Edits to a nanobody against a DUF1811 family protein

A tryptophan, the largest of the aromatic residues, lies near a phenylalanine on the strands that form most of this binding site. The target is a DUF1811 family protein from Alicyclobacillaceae, and the binder is a nanobody of 125 residues. However plausible, the structures and binding effects described here are computed predictions, not measurements.

Target sequence: MALYSEMTLDELKEEMKSLQELGRKALEDKRWNEYEIHMTKWYLAKSYEILPSHSIEVGRRYAIAEEEQEYFTVTGLEGIMAWGFRESTGETDSLPIARLEEAPN

Starting nanobody: QVQLQESGGGLVQAGGSLRLSCAASGRTSNIVVMGWFRQAPGKEREFVATIVVSNGNTYYTDSVKGRFTISRDNAKNTVYLQMNSLKPDDTAVYYCAAYVSVRGGGGGTRGEPYWGQGTQVTVSS

Predicted structure:
């Protein structure tokens, strides 16, 4: 499989479409581990798709996709990865930029 | 590489006010966010407030919104937490934290942030 970093936009979109279908089937069959694998890959592919035009800002606070009641404040950006800290504990982590969503004020 | 010194804690009656200070020294040019966390006895450390160094944006946990104000004196590399309308539930050790940029080096961005030693705030009913 080609590296996501080397894919065209069309190739990334086809990969994401395939991953969403696999994730949907895994979820229907209650195969939770497979669902997580497919969605992890989906967020990586999506992060490459949005990398040239993303609006993630250092210092800004974001919600995390698929995580309720948690916020992430970005302290650095490196490729598709955002470094920062989880608000609840202050612990540092890194997340693909596609995991970060606009937070309520 | 970064040292943080808190001050301003103490004992206060409910409804009262305190102002905490956190002075940063050492290699402070790479700090991107400063903030306050607190830990009450038997509880996990929890977020209170942060301030972004470059633009001054602030964020607060819900239980302190409207009562606490975080601010920063850039000239002195000092962050303040003004705590008004204090409640017994605010009783905790308050810790200052500083997060440095990923490319600035040190363990803060790829490990734990820099922490101060803590200052006790006790609110009596």
């Amino acid at each position: 499989m080609a590296l996501y970093s080397e894919m065209t936009l069309d190739e990334l979109k086809e990969e994401m479409k395939s991953l969403q279908e696999l994730g949907r089937k895994a979820l229907e069959d209650k195969r939770w581990n497979e669902y997580e694998i497919h969605m992890t890959k989906w967020y990586l592919a999506k992060s490459y798709e949005i990398l040239p035009s993303h609006s993630i800002e250092v210092g800004r606070r974001y919600a995390i996709a698929e995580e309720e009641q948690e916020y992430f404040t970005v302290t650095g950006l490196e490729g598709i990865m955002a470094w920062g800290f989880r608000e609840s504990t202050g612990e540092t982590d890194s997340l693909p930029i596609a995991r970060l969503e606009e937070a309520p004020n | 590489q970064v040292q943080l010194q808190e001050s301003g804690g103490g004992l206060v009656q409910a409804g009262g006010s305190l102002r905490l200070s956190c002075a940063a020294s050492g290699r402070t040019s790479n700090i991107v966010v400063m903030g306050w966390f607190r830990q009450a006895p038997g509880k996990e450390r929890e977020f209170v407030a942060t301030i972004v160094v470059s633009n001054g944006n602030t964020y607060y946990t819900d239980s302190v919104k409207g009562r606490f104000t975080i601010s920063r004196d850039n000239a002195k590399n000092t962050v303040y937490l003004q705590m008004n309308s204090l409640k017994p539930d605010d009783t905790a050790v308050y810790y200052c934290a500083a997060y440095v940029s990923v490319r600035g080096g040190g363990g803060g961005t790829r490990g734990e942030p820099y922490w101060g030693q803590g200052t006790q705030v006790t609110v009596s009913s």

Numbering runs sequentially along each chain and follows no antibody scheme. At the start, binder residues V33 (CDR1), T50 (CDR2) and Y99 (CDR3) gather around target F85, while binder V102 meets target W83. Framework residues F37 and F47 rest against the target stretch from E87 to G90. Each trial edits the current lead, initially this starting nanobody.

In trial 1, owing to V33->E, the complex is predicted to weaken. The CDR1 valine lies against target F85, and the variant cannot be placed reliably. A charged carboxylate is probably a poor substitute for a small hydrophobic group beside that ring. The edit is dropped.

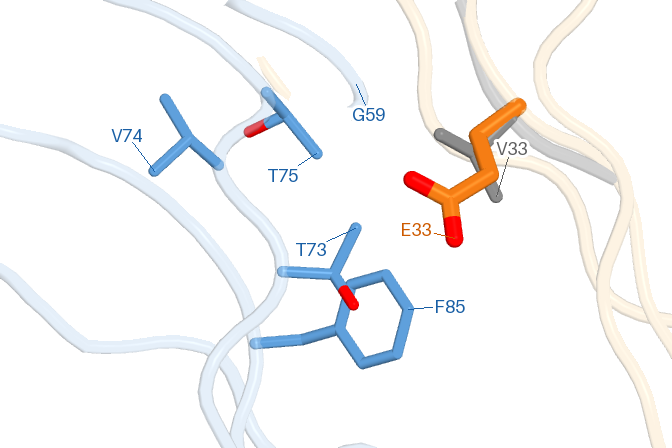
V33->E overlaid on the earlier pose, with the old side chain gray, the new one orange and target residues, including T75 and F85, blue. These views use one predicted model apiece and draw its polar contacts as dashes; the discussion ignores those that don't recur across predictions.

In trial 2, the modeled V33->L/Y99->F/T109->L variant binds less favorably than the current lead. Binder V33 and Y99 both contact target F85, whereas T109 in CDR3 only grazes target W83 and T92. With no dependable structure for the variant, this trial alone cannot assign the loss, and the set is discarded.

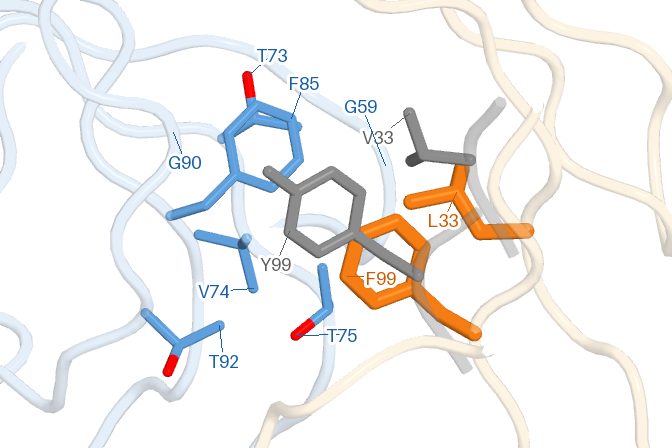
Y99->F and V33->L near target T75, F85, G90 and T92.

In trial 3, the Y99->F variant gains predicted affinity. Removing the hydroxyl costs a hydrogen bond to the backbone of target G90 and contact with T92, but the ring stays against F85. Target T92 also loses its bond to the backbone of binder G111 and meets P113 instead. A wholly nonpolar ring may settle better here. The variant becomes the current lead, and its gain suggests that the loss in trial 2 involves V33->L, T109->L or both.

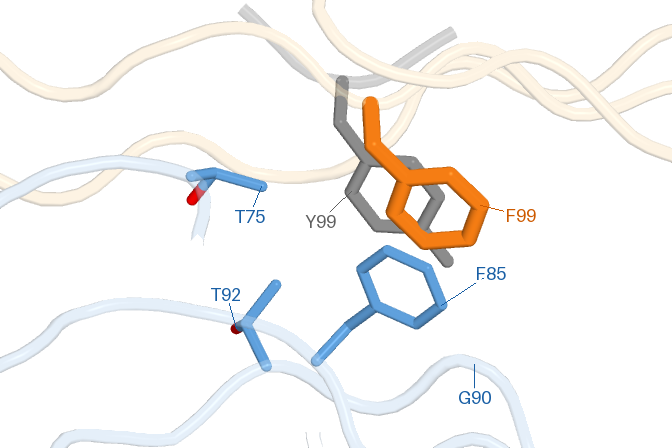
Y99->F beside target T75, F85, G90 and T92.

Trial 4 assesses G111->F, which is predicted to bind far less strongly than the current lead. This CDR3 glycine now has no persistent target contact, and the variant's placement is uncertain. The loop may need glycine's flexibility or lack room for a ring. Glycine is retained.

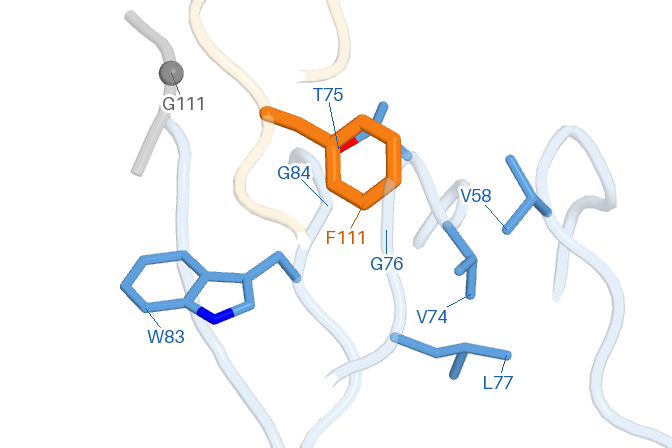
G111->F overlaid on the earlier pose, near target V58, T75, L77 and W83.

In trial 5, the expected effect of G106->R/R110->L/G111->L is much weaker binding. Among these CDR3 residues, G106 brushes target E78, R110 leans on target W83, and G111 has no lasting partner. No reliable arrangement emerges for the variant, which is set aside. Bulk at position 111 is again a suspect, though either other edit could contribute.

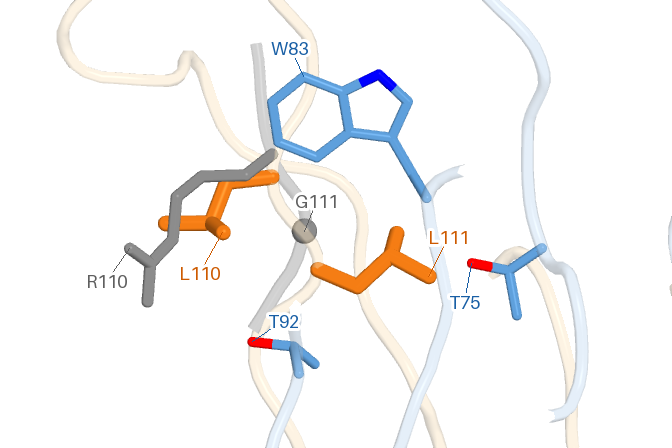
R110->L and G111->L with target T75, W83 and T92.

When G108->S is modeled in trial 6, the complex is essentially unaffected. The CDR3 glycine makes only marginal contact with target E78, and serine finds no regular partner. A small polar group seems tolerated at this edge of the interface, but it brings no advantage and is not kept.

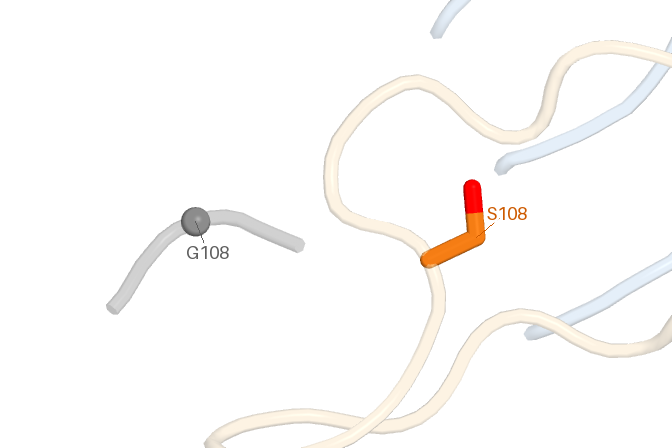
G108->S with the old binder overlaid on the new pose and no target residue near enough to draw.

In trial 7, owing to V52->T/G104->P/R110->K, the predicted complex strengthens. In CDR2, threonine preserves valine's contact with target G59 and adds a hydrogen bond to its backbone, as suits a similarly shaped side chain bearing a hydroxyl. In CDR3, lysine replaces arginine against target W83. P104 gives up glycine's faint contact with target E78 but may stiffen the loop. Their contributions cannot be separated, and all three edits enter the current lead.

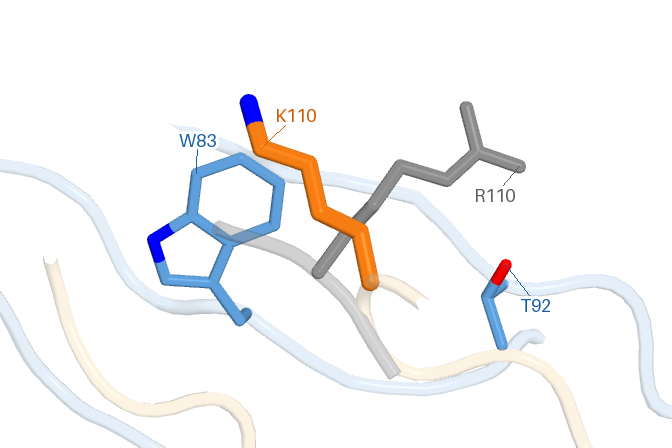
R110->K next to target W83 and T92.

In trial 8, the modeled V100->N variant binds more favorably than the current lead. Valine scarcely reaches target T75, whereas asparagine hydrogen-bonds to it through the binder backbone. Elsewhere in CDR3, P104 comes to rest on target W83 as K110 leaves it. Because the new bond uses the main chain, the benefit plausibly comes from a change in loop shape. The edit is carried forward.

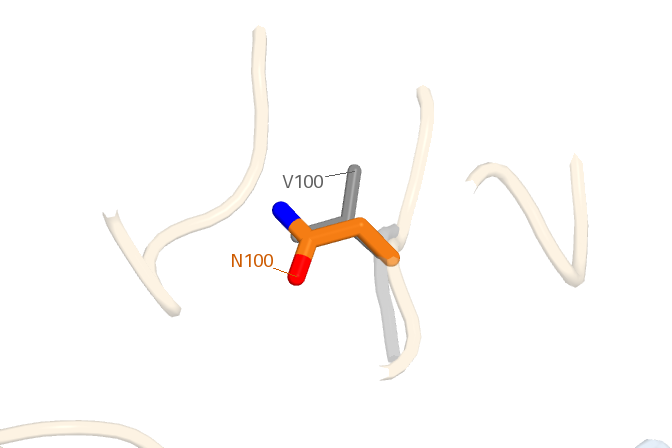
V100->N, with no target residue close enough to be shown.

In trial 9, the V53->T/Y59->Q/N100->V variant loses much predicted affinity. In CDR2, neither residue at position 53 engages the target steadily, and glutamine takes tyrosine's place against target R61. Restoring V100 removes the backbone bond to target T75. Binder R103 also loses the salt bridge to target E78 and the contact with W83 that it has in the current lead. New contacts from binder F47 to target S88 and binder V102 to target W83 apparently do not compensate, and the set is rejected.

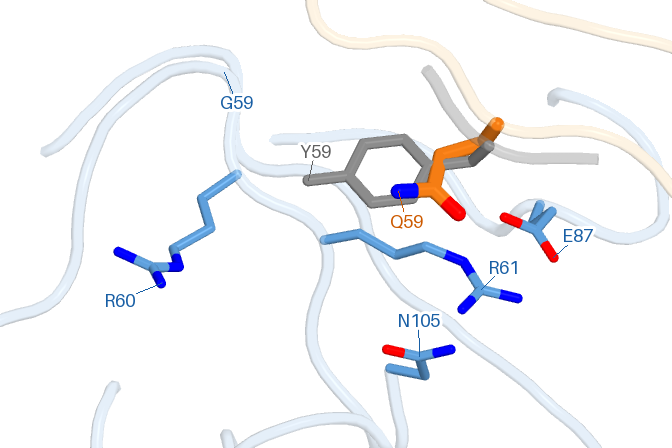
Y59->Q near target G59, R60, R61 and E87.

Trial 10 assesses V32->A/F99->N/P104->N, for which computed binding is far weaker than for the current lead. In the lead, V32 of CDR1 contacts target V58 and T75, F99 contacts target F85 and G90, and P104 contacts target W83 and T92. The variant has no trustworthy placement and is dropped. Smaller or more polar side chains probably remove useful nonpolar surface, although no single edit can be blamed.

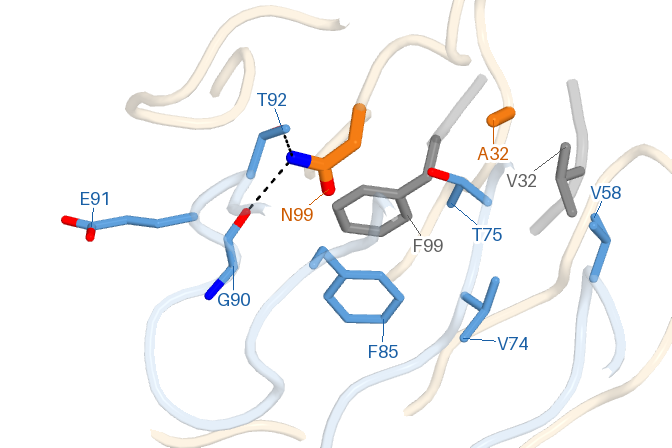
F99->N and V32->A among target V58, T75, F85 and G90.

In trial 11, the expected effect of V33->P/N100->F/R103->S is that binding gets much weaker. The replaced residues engage target F85, T75, and the E78 and W83 pair, respectively, and the new contacts cannot be established. Serine cannot form arginine's salt bridge, while proline and phenylalanine might distort their loops. None of the edits is kept.

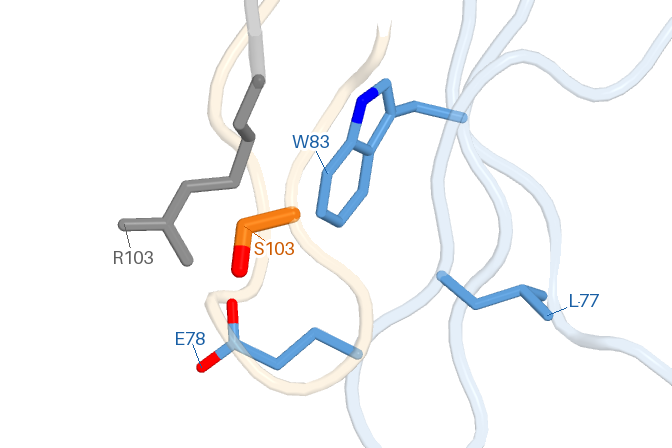
R103->S overlaid on the earlier pose, with target L77, E78 and W83.

When F99->S/S101->I/R103->T is modeled in trial 12, the complex is greatly destabilized. These CDR3 edits remove the ring beside target F85, the serine whose backbone bonds to target W83, and the arginine paired with target E78. The variant's binding geometry is unresolved, but losing aromatic contact and charge pairing together is a plausible cause. The current lead stands.

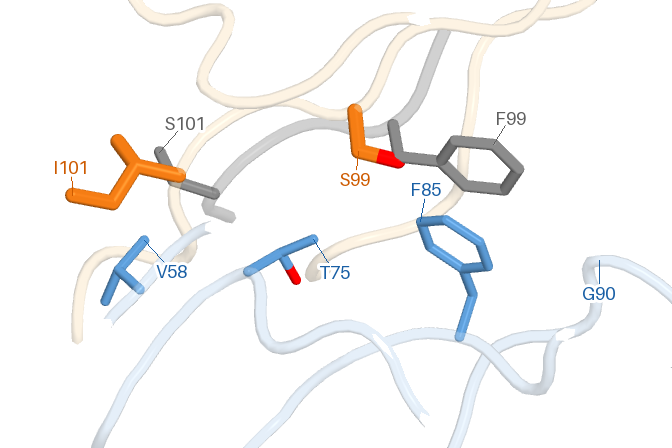
F99->S and S101->I near target V58, T75, F85 and G90.

In trial 13, owing to Y59->Q alone, the predicted complex weakens. Glutamine stays against target R61 and adds a hydrogen bond to it, while binder F47 gains contact and a backbone bond with target S88. These contacts do not explain the loss, although a flat ring may simply suit arginine better than a flexible amide does. Tyrosine is retained. The larger loss in trial 9 suggests that the accompanying edits also matter there.

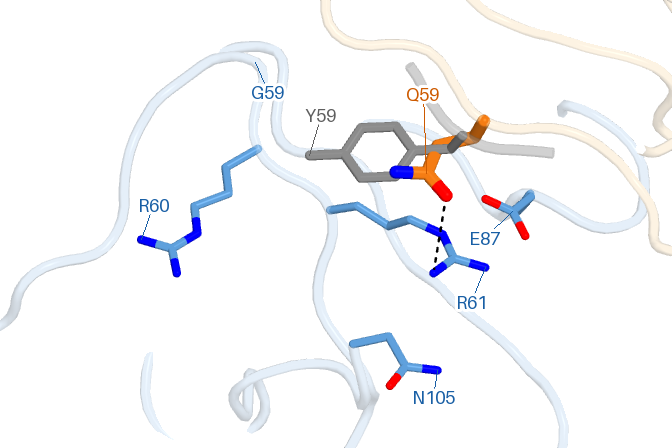
Y59->Q with target R60, R61, E87 and N105.

In trial 14, the modeled Y59->I/F99->Y/S101->Y variant binds far less favorably than the current lead. I59 still meets target R61, and Y99 regains its bond to the backbone of target G90. Y101 spreads over target V58, T75 and G76 and bonds to the backbone of L77. However, binder N100 loses its bond to target T75, and R103 leaves target E78 and W83 as V102 moves onto the tryptophan. The added bulk may rearrange CDR3, and the set is discarded.

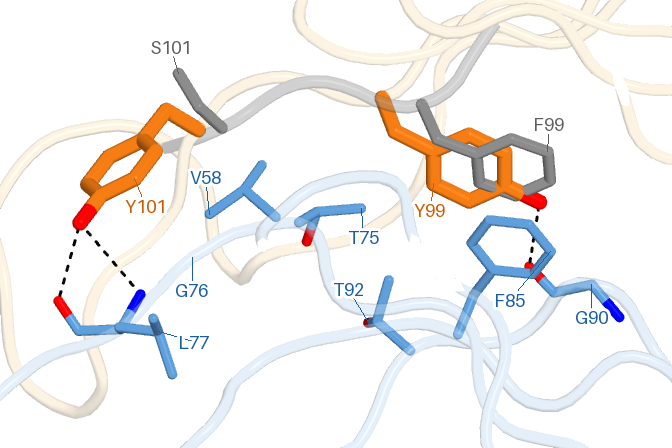
F99->Y and S101->Y with target V58, T75, L77, F85 and G90.

In trial 15, the P104->L variant loses predicted affinity. Proline sits against target W83 and T92, while leucine contacts W83 and E78 and bonds to the latter through its own backbone. Meanwhile, binder N100 loses its bond to target T75, and R103 parts from target E78 and W83. Proline's constrained ring probably helps position these CDR3 neighbors, and it stays.

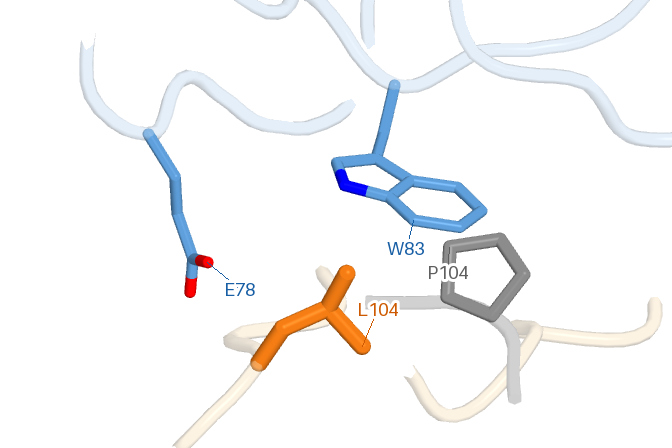
P104->L near target E78 and W83, with the old binder overlaid on the new pose.

Trial 16 assesses N100->K, which is predicted to bind much less strongly than the current lead. Lysine only skims target T75, which now bonds to the backbone of binder V102 and loses contact with V32. Binder V102 and K110 take over target W83, and R103 loses both that contact and its salt bridge to target E78. The long, charged side chain appears to shift the loop, and the edit is rejected.

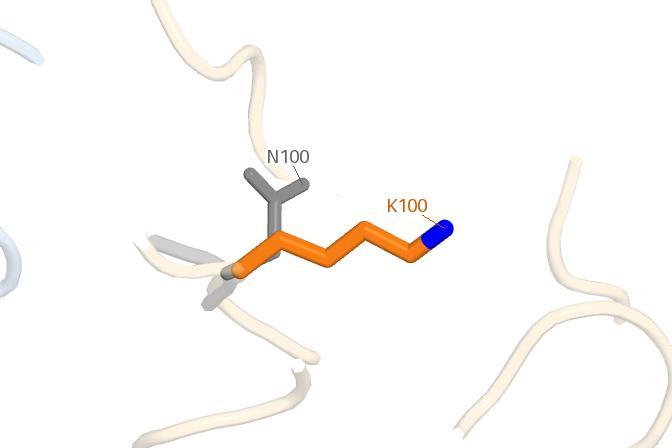
N100->K, with no target residue within drawing range.

The best design is the lead from trial 8, carrying V52->T/Y99->F/V100->N/G104->P/R110->K. It is predicted to bind far better than the starting nanobody, with moderate confidence in the modeled interface.

Final nanobody: QVQLQESGGGLVQAGGSLRLSCAASGRTSNIVVMGWFRQAPGKEREFVATITVSNGNTYYTDSVKGRFTISRDNAKNTVYLQMNSLKPDDTAVYYCAAFNSVRPGGGGTKGEPYWGQGTQVTVSS

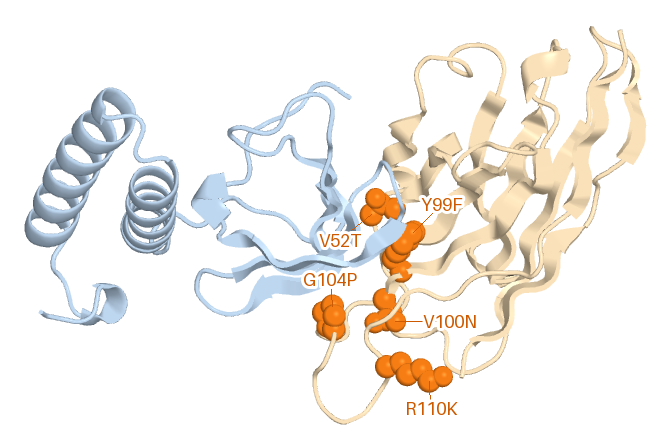
The whole final complex, with the target pale blue, the binder pale orange and side chains that differ from the start as orange spheres.

For this target, the predictions favor nonpolar cover around F85, V58 and T75, supplied by phenylalanine at binder position 99 and valines at 32 and 33. In CDR2, they favor tyrosine at 59 against target R61, and the best design has a threonine at 52 bonded to the backbone of target G59, though that edit is never tested alone. Framework residues F37, R45, F47 and W115, with E112 and P113 of CDR3, line the target stretch from E87 to T92, and their preferences remain untested.

Above all, the predictions favor a particular CDR3 arrangement: asparagine at 100 and serine at 101 making backbone bonds to target T75 and W83, arginine at 103 pairing with target E78 while lying on W83, and proline at 104 against the same tryptophan. They argue against a negative charge at binder position 33, glutamine at 59, lysine at 100, leucine at 104 and bulk at 111, and, from combined edits only, against small polar residues at 99. Added contacts are not favored when they come at the cost of the interactions made by binder N100 and R103.